Scientist: The target is a bacterial DUF1905 domain-containing protein: MKPKTYTFKAKLWIYPGNTAWHFVTINKVLAKKINDDRMEPRGGWGSIPMTVSVGDTVWDTSIFWSKDGTFLLPIKNEVRKKEGIYADDTVHVTLATRHR

The starting nanobody, numbered sequentially, is: EVQLVESGGGLVQAGDSLRLSCTASGRTFSRYPMAWFRQAPGKEREFVSVILAPAGLTDYADSVRGRFSISADSAKNTVYLQMNSLKPEDTAVYYCAVARDILVFRKRDQLGDAHWGQGTQVTVSS

Folding the sequences together gives this model.
Amino acid sequence: MKPKTYTFKAKLWIYPGNTAWHFVTINKVLAKKINDDRMEPRGGWGSIPMTVSVGDTVWDTSIFWSKDGTFLLPIKNEVRKKEGIYADDTVHVTLATRHR
Amino acid sequence: EVQLVESGGGLVQAGDSLRLSCTASGRTFSRYPMAWFRQAPGKEREFVSVILAPAGLTDYADSVRGRFSISADSAKNTVYLQMNSLKPEDTAVYYCAVARDILVFRKRDQLGDAHWGQGTQVTVSS
């Protein structure tokens, strides 16, 4: 099965915690499309595995469900350093689904 | 229905180490945010640590950073808390929690949205 891809822009923000986790938010419209494209059993999973591309950097991670109907995508420090992106920047993101 | 079972608590001396385990049953929660909280007598339940295992992300309360380490074994649906260099002020009942939304653990009025274990007692004597 071919992976499905999604492209969007989102603002990078800092999670309120003691470690400065950085996320972009996948809006409700795109989150619904990602969920609708999935074929996962009910009672599923707090996260969806993804291959992510930002600028020249590609890496694997997961997106995490939020109760307001969005997903949160972590942007790890290594990627932020390489791509020169900081909190409040708009990030251009490509996601690809991963199997298992 | 999800059930969380903590284990590994006990009585230890200051400076000792202890490892807590929390196993989730009834559903697979290895892809969900999981956390440890603790509650000393007469005090509010306080955040200790959280893990987003699929993303390799962890966070800690400042009072335990550098001494405690959270980890997960997704195959066993289990989260661990390795507690090193224990101090008497670490004495508390330790609770495991799981939630669908990671922000639940950072907002006191949303803690009721998490699923909680029954707790395991850790007592550190001086």
């Amino acid at each position: 099965m071919k992976p499905k891809t999604y492209t969007f822009k989102a603002k990078l923000w800092i999670y309120p915690g003691n470690t400065a986790w950085h996320f972009v938010t996948i809006n409700k419209v795109l989150a619904k499309k990602i969920n609708d494209d999935r074929m996962e059993p009910r009672g599923g999973w707090g996260s969806i595995p993804m291959t992510v591309s930002v600028g020249d950097t590609v890496w694997d991670t997961s997106i995490f469900w939020s109760k307001d109907g969005t997903f949160l995508l972590p942007i790890k420090n290594e990627v932020r350093k390489k791509e020169g992106i900081y909190a409040d920047d708009t990030v251009h993101v490509t996601l690809a689904t991963r199997h298992r | 229905e999800v059930q969380l079972v903590e284990s590994g608590g006990g009585l230890v001396q200051a400076g000792d180490s202890l490892r807590l385990s929390c196993t989730a049953s009834g559903r697979t929660f290895s892809r969900y945010p999981m956390a440890w909280f603790r509650q000393a007598p007469g005090k509010e339940r306080e955040f200790v640590s959280v893990i987003l295992a699929p993303a390799g992300l962890t966070d800690y309360a400042d009072s335990v950073r550098g001494r405690f380490s959270i980890s997960a074994d997704s195959a066993k649906n289990t989260v661990y808390l390795q507690m090193n260099s224990l101090k008497p002020e670490d004495t508390a009942v330790y609770y495991c929690a799981v939630a669908r939304d990671i922000l639940v653990f950072r907002k006191r009025d949303q803690l009721g949205d998490a699923h909680w274990g029954q707790g395991t007692q850790v007592t550190v004597s001086s």

Colleague: Every structure and binding effect we discuss is predicted by computation, not measured.

Scientist: The first trial is D101Y in the binder's CDR3. The aspartate hydrogen-bonds to target S66 and the K67 backbone. What does tyrosine do?

Colleague: It is expected to enhance affinity, and joins the parent sequence. The ring lies against target W65, S66 and K67, while binder I102 trades a hydrogen bond to Y15 for one to the W65 backbone. Broader packing probably outweighs the lost polar contacts.

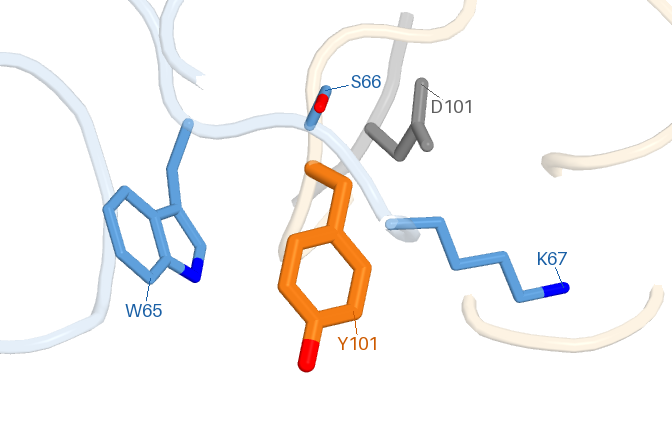
D101Y beside target W65, S66 and K67, with the old side chain gray, the new orange and the target blue. Dashes in these pictures mark polar contacts in a single prediction; some don't hold up in repeat predictions, and the text doesn't count them.

Scientist: What about Y101L, replacing that ring against target W65, S66 and K67?

Colleague: That is predicted to destabilize the complex greatly, with no reliable binding pose. Hydrophobicity alone seems insufficient, perhaps because leucine lacks tyrosine's reach and flat face.

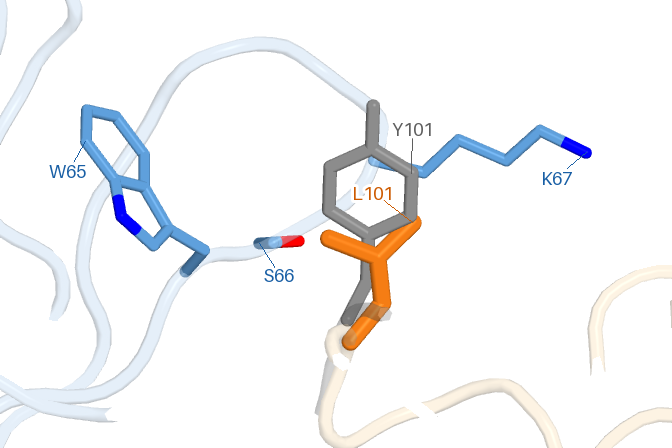
Y101L with target W65, S66 and K67.

Scientist: Next, Y101N comes with P54F and L57V in CDR2, where the proline touches target F64 and the leucine touches W21 and P74.

Colleague: The combination is computed to be highly unfavorable. Its placement is uncertain, so contacts cannot explain the result, although it again removes the tyrosine.

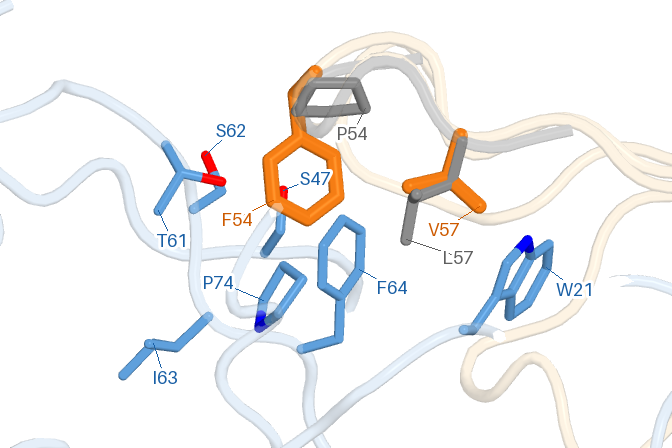
P54F and L57V, overlaid on the parent's pose, near target W21, F64 and P74.

Scientist: And P54S alone, changing the proline beside target F64?

Colleague: Affinity is expected to stay about the same, so the parent sequence keeps proline. Serine hydrogen-bonds to target S47 and S62, apparently an even exchange for the lost packing.

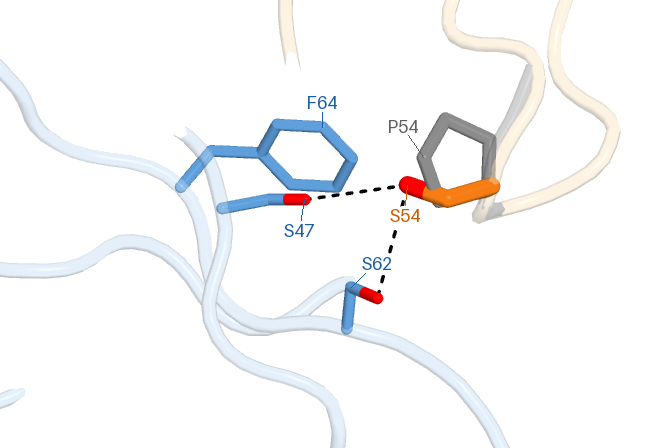
P54S with target S47, S62 and F64.

Scientist: Suppose P54S comes with L52I and F105L. Binder L52 rests against target W21 and F64, while F105 has no lasting contact.

Colleague: This trial is expected to reduce affinity sharply. Isoleucine retains both aromatic partners, but S54 only grazes the target, and backbone hydrogen bonds to target S47 and W65 disappear. Since P54S alone is neutral, the other edits may disturb how the loops sit.

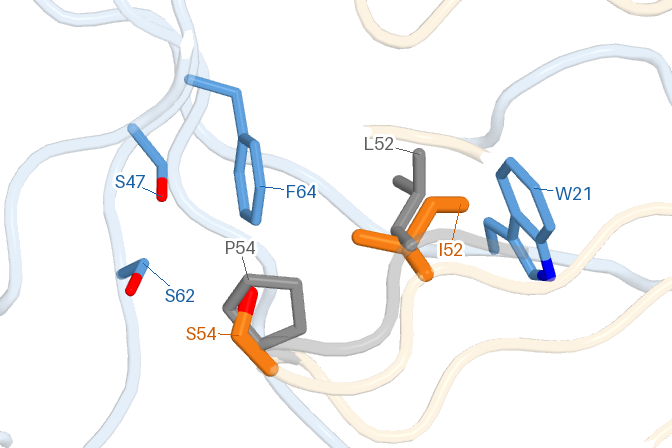
P54S and L52I with target W21, S47, S62 and F64.

Scientist: What of L57S, Y101D and K107I? Binder L57 meets target W21 and P74, Y101 covers W65 through K67, and K107 has no steady partner.

Colleague: They are computed to be strongly unfavorable, and no trustworthy pose emerges. Shrinking two packing residues could be responsible, but aspartate at 101 permits a pose in the starting design, so it is unlikely to explain everything.

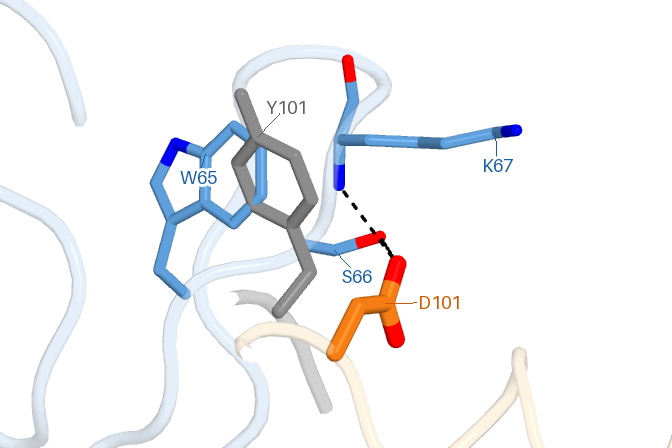
Y101D with target W65, S66 and K67.

Scientist: In CDR1 there is R31W. The arginine forms a salt bridge with target E40 and backbone hydrogen bonds with S47, and sits near the like-charged target R100.

Colleague: The edit is predicted to destabilize the complex. Tryptophan leans on target R100 but loses the salt bridge and one bond to S47, which in this background may cost more than relieving the repulsion gains.

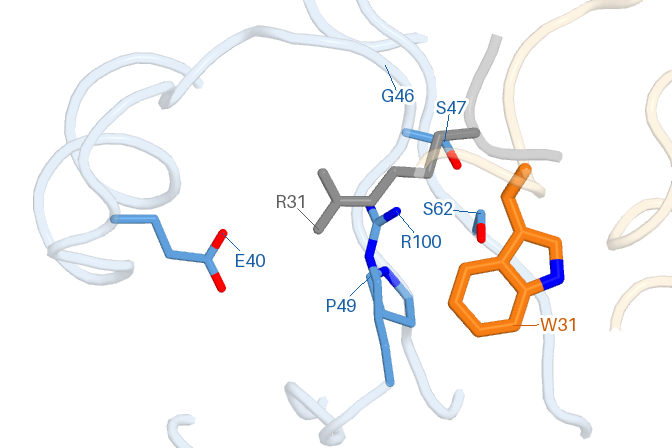
R31W with target E40, S47 and R100.

Scientist: Now R31W and P54S, replacing those same residues, come with I102V. Binder I102 touches target F23, F64, S66 and L72 and bonds to the W65 backbone.

Colleague: Together they are expected to enhance affinity, and all three enter the parent sequence. W31 holds both bonds to target S47, and S54 bonds to S62. V102 keeps the hydrophobic partners and the W65 bond, adding a backbone bond to Y15. The smaller valine may let the loops settle, but it is never tried alone, so the credit belongs to the combination.

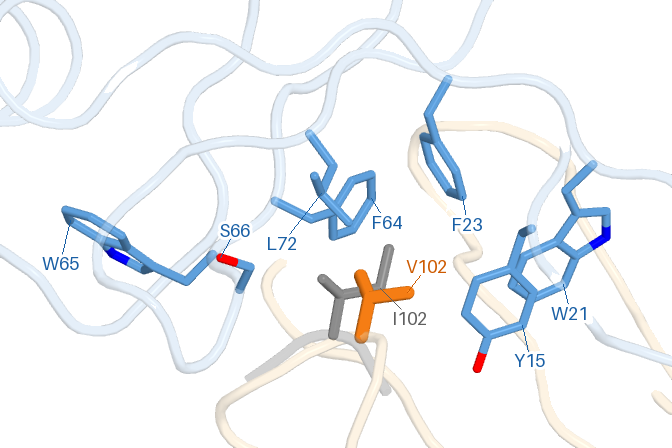
I102V with target Y15, F23, F64, W65 and L72.

Scientist: What happens with D59T, Y101Q and V102I? In CDR2, D59 hydrogen-bonds to target N18 and T19 and touches W21. Y101 covers W65 through K67, and V102 nestles among F23, F64 and L72.

Colleague: A large drop in affinity is expected. T59 loses the bonds to target T19, Q101 loses S66, and I102 touches only F64, without its backbone bonds. All three sites thin out, so the cost may be shared.

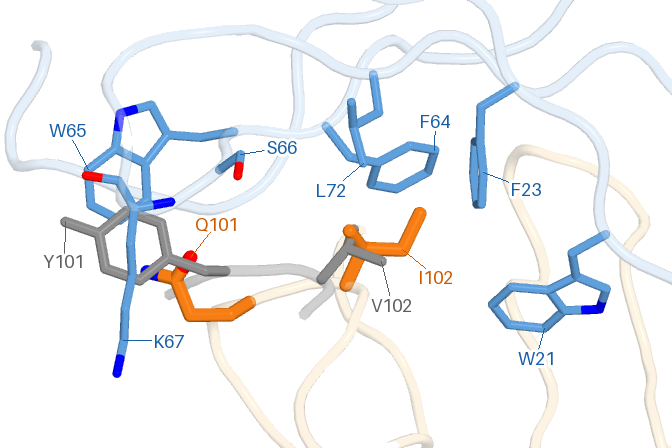
V102I and Y101Q with target F23, F64, W65, S66, K67 and L72.

Scientist: Then L52W, D59N and R106F? L52 contacts target W21 and F64, D59 bonds to N18 and T19, and R106 in CDR3 touches Y15 and bonds to the P16 backbone.

Colleague: The set is predicted to destabilize the complex severely. W52 additionally reaches target F23 and P74, and F106 meets Y15, T19 and W21, but N59 loses the hydrogen bonds. Extra aromatic contact apparently cannot offset that loss, or the added bulk displaces neighbors.

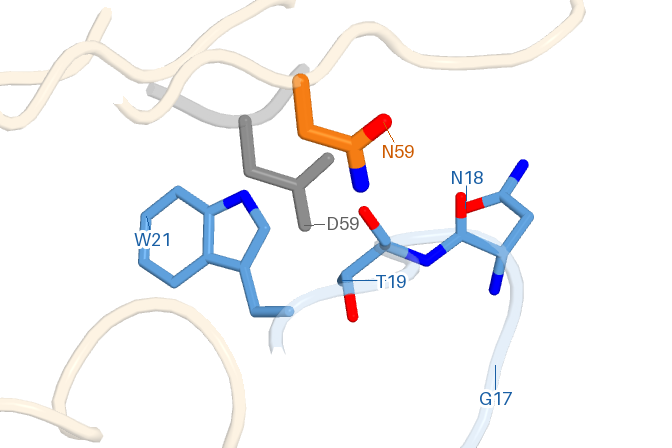
D59N with target G17, N18, T19 and W21.

Scientist: How about F29L, R106I and K107F? Of the old residues, only R106 has steady contacts, with target Y15 and P16.

Colleague: This trial is computed to be favorable and becomes the parent sequence. I106 sits against target Y15 and P16, F107 brushes P16, and L29 makes no regular contact. Binder D113 regains a salt bridge with target K67, though V102 loses its Y15 bond. Nonpolar side chains plausibly suit those two rings, but no edit is isolated.

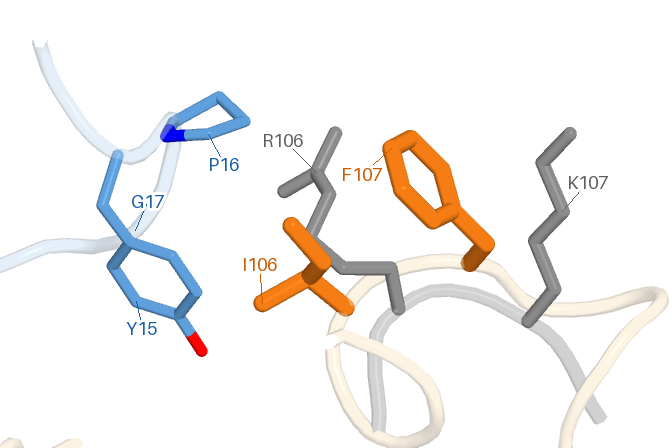
R106I and K107F with target Y15, P16 and G17.

Scientist: Next are A55V, D59N and F107L. A55 touches target F64, D59 bonds to N18 and T19, and F107 skims P16.

Colleague: They are expected to reduce affinity greatly. V55 adds target T61, S62 and P74, and L107 meets Y15, yet N59 and S54 lose their hydrogen bonds. Valine may crowd its neighbor, and asparagine, which swaps an accepting oxygen for a donor group, may suit the N18 loop poorly.

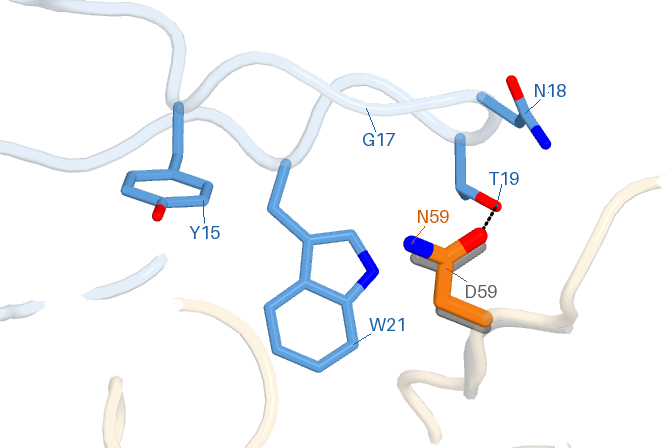
D59N with target Y15, N18, T19 and W21.

Scientist: And L57E, D59M and Y101L? Those replace the binder's contacts with target W21 and P74, with N18 and T19, and with W45 and W65 through K67, respectively.

Colleague: The result is computed to be very unfavorable, and the binder docks differently. E57 bonds to target S62 and pairs with R98, M59 touches W21 and F64, and L101 keeps only W65. The new salt bridge seemingly cannot replace the original anchors.

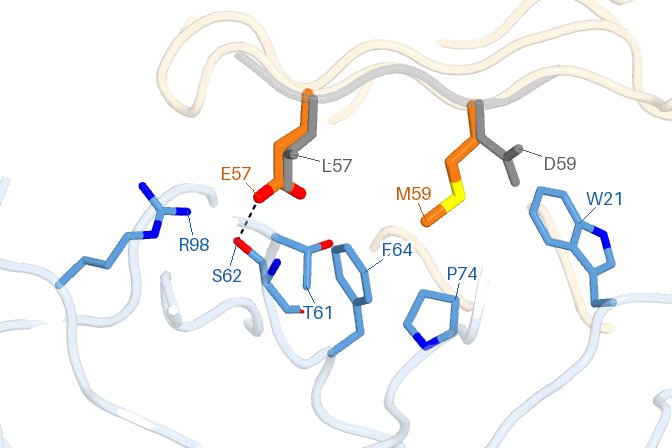
D59M and L57E, with the old binder overlaid on the new pose, near target W21, S62, F64 and R98.

Scientist: Consider L52F, L57D and L103V. These leucines touch target W21 and F64, W21 and P74, and Y15 and L72, in that order.

Colleague: Strong destabilization of the complex is predicted, without a dependable pose. A charge beside target W21 and P74 could be costly, but that remains conjecture.

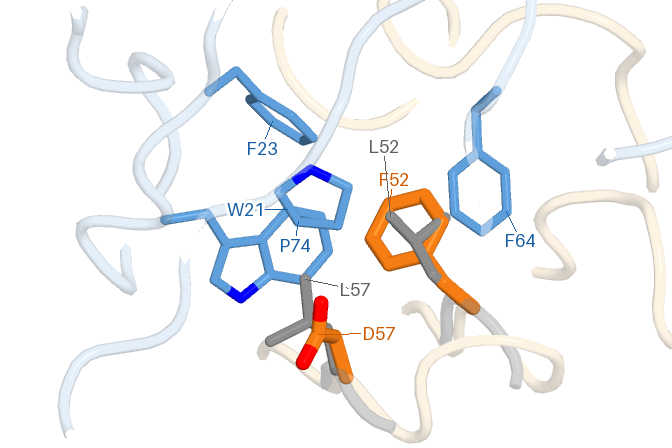
L52F and L57D, overlaid on the parent's pose, with target W21, F23, F64 and P74.

Scientist: What if L52F, beside target W21 and F64, comes with Y32I and R100G? Binder Y32 lies against target W45 and G46, and binder R100 against W45.

Colleague: Affinity is expected to fall steeply, and the docking is again uncertain. Stripping two partners from target W45 may matter, as may the extra bulk at 52.

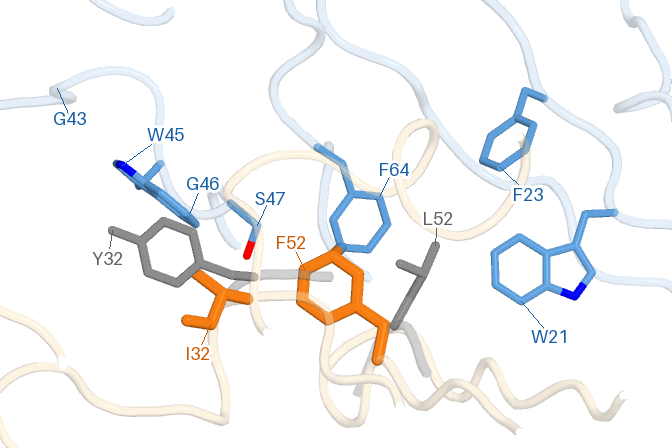
L52F and Y32I with target W21, W45, G46 and F64.

Scientist: What about L52I, L57I and D59E? All three old residues touch target W21, and D59 also bonds to N18 and T19.

Colleague: These are computed to be highly unfavorable, leaving no credible pose. Each edit preserves chemical character but changes branching or length, suggesting that shape matters here.

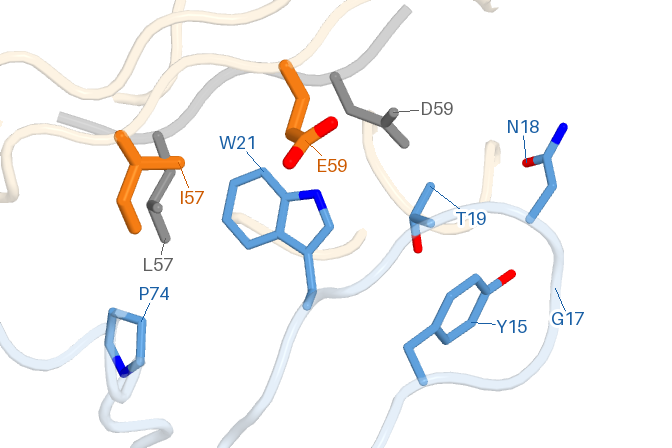
D59E and L57I with target N18, T19, W21 and P74.

Scientist: And S54D, where the serine hydrogen-bonds to target S47 and S62?

Colleague: Predicted affinity is essentially unchanged, so serine stays. Aspartate keeps both bonds and adds a salt bridge to target R100. Lost contacts, binder P33 with target F64 and binder L103 with target L72, may cancel the gain.

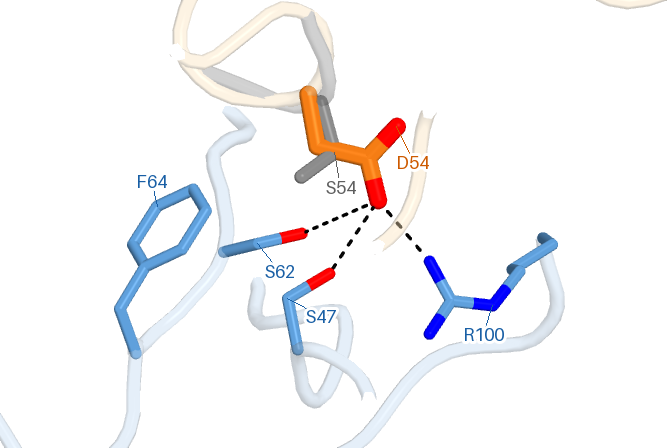
S54D with target S47, S62, F64 and R100.

Scientist: Which design is best overall?

Colleague: The one carrying F29L, R31W, P54S, D101Y, I102V, R106I and K107F. It has a confidently modeled interface and is expected to enhance affinity greatly over the start: EVQLVESGGGLVQAGDSLRLSCTASGRTLSWYPMAWFRQAPGKEREFVSVILASAGLTDYADSVRGRFSISADSAKNTVYLQMNSLKPEDTAVYYCAVARYVLVFIFRDQLGDAHWGQGTQVTVSS

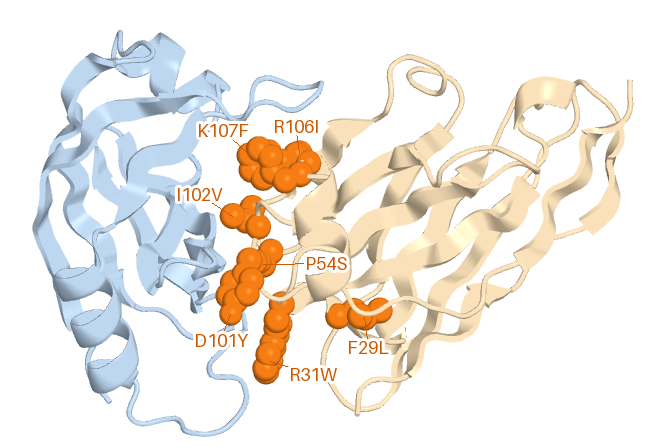
The final complex, with the target pale blue, the binder pale orange and the changed side chains as orange spheres.

Scientist: So what does this target want from a binder?

Colleague: The predictions favor nonpolar contact with its aromatic residues, secured by well-placed hydrogen bonds. The clearest preference is tyrosine at binder 101, against target W65 through K67. Combined edits support leucines at 52 and 57 around target W21, aspartate at 59 for N18 and T19, valine at 102 near F64 and L72, and isoleucine at 106 against Y15 and P16. Binder Y32 and R100 cover target W45. Position 54 accepts proline, serine or aspartate, while tryptophan at 31 is favored only alongside other edits.

The predictions argue against leucine at 101, and against combinations that replace binder L52, L57 or D59, even conservatively. They give no reason to pursue extra bulk or a new salt bridge at the expense of existing hydrogen bonds and packing.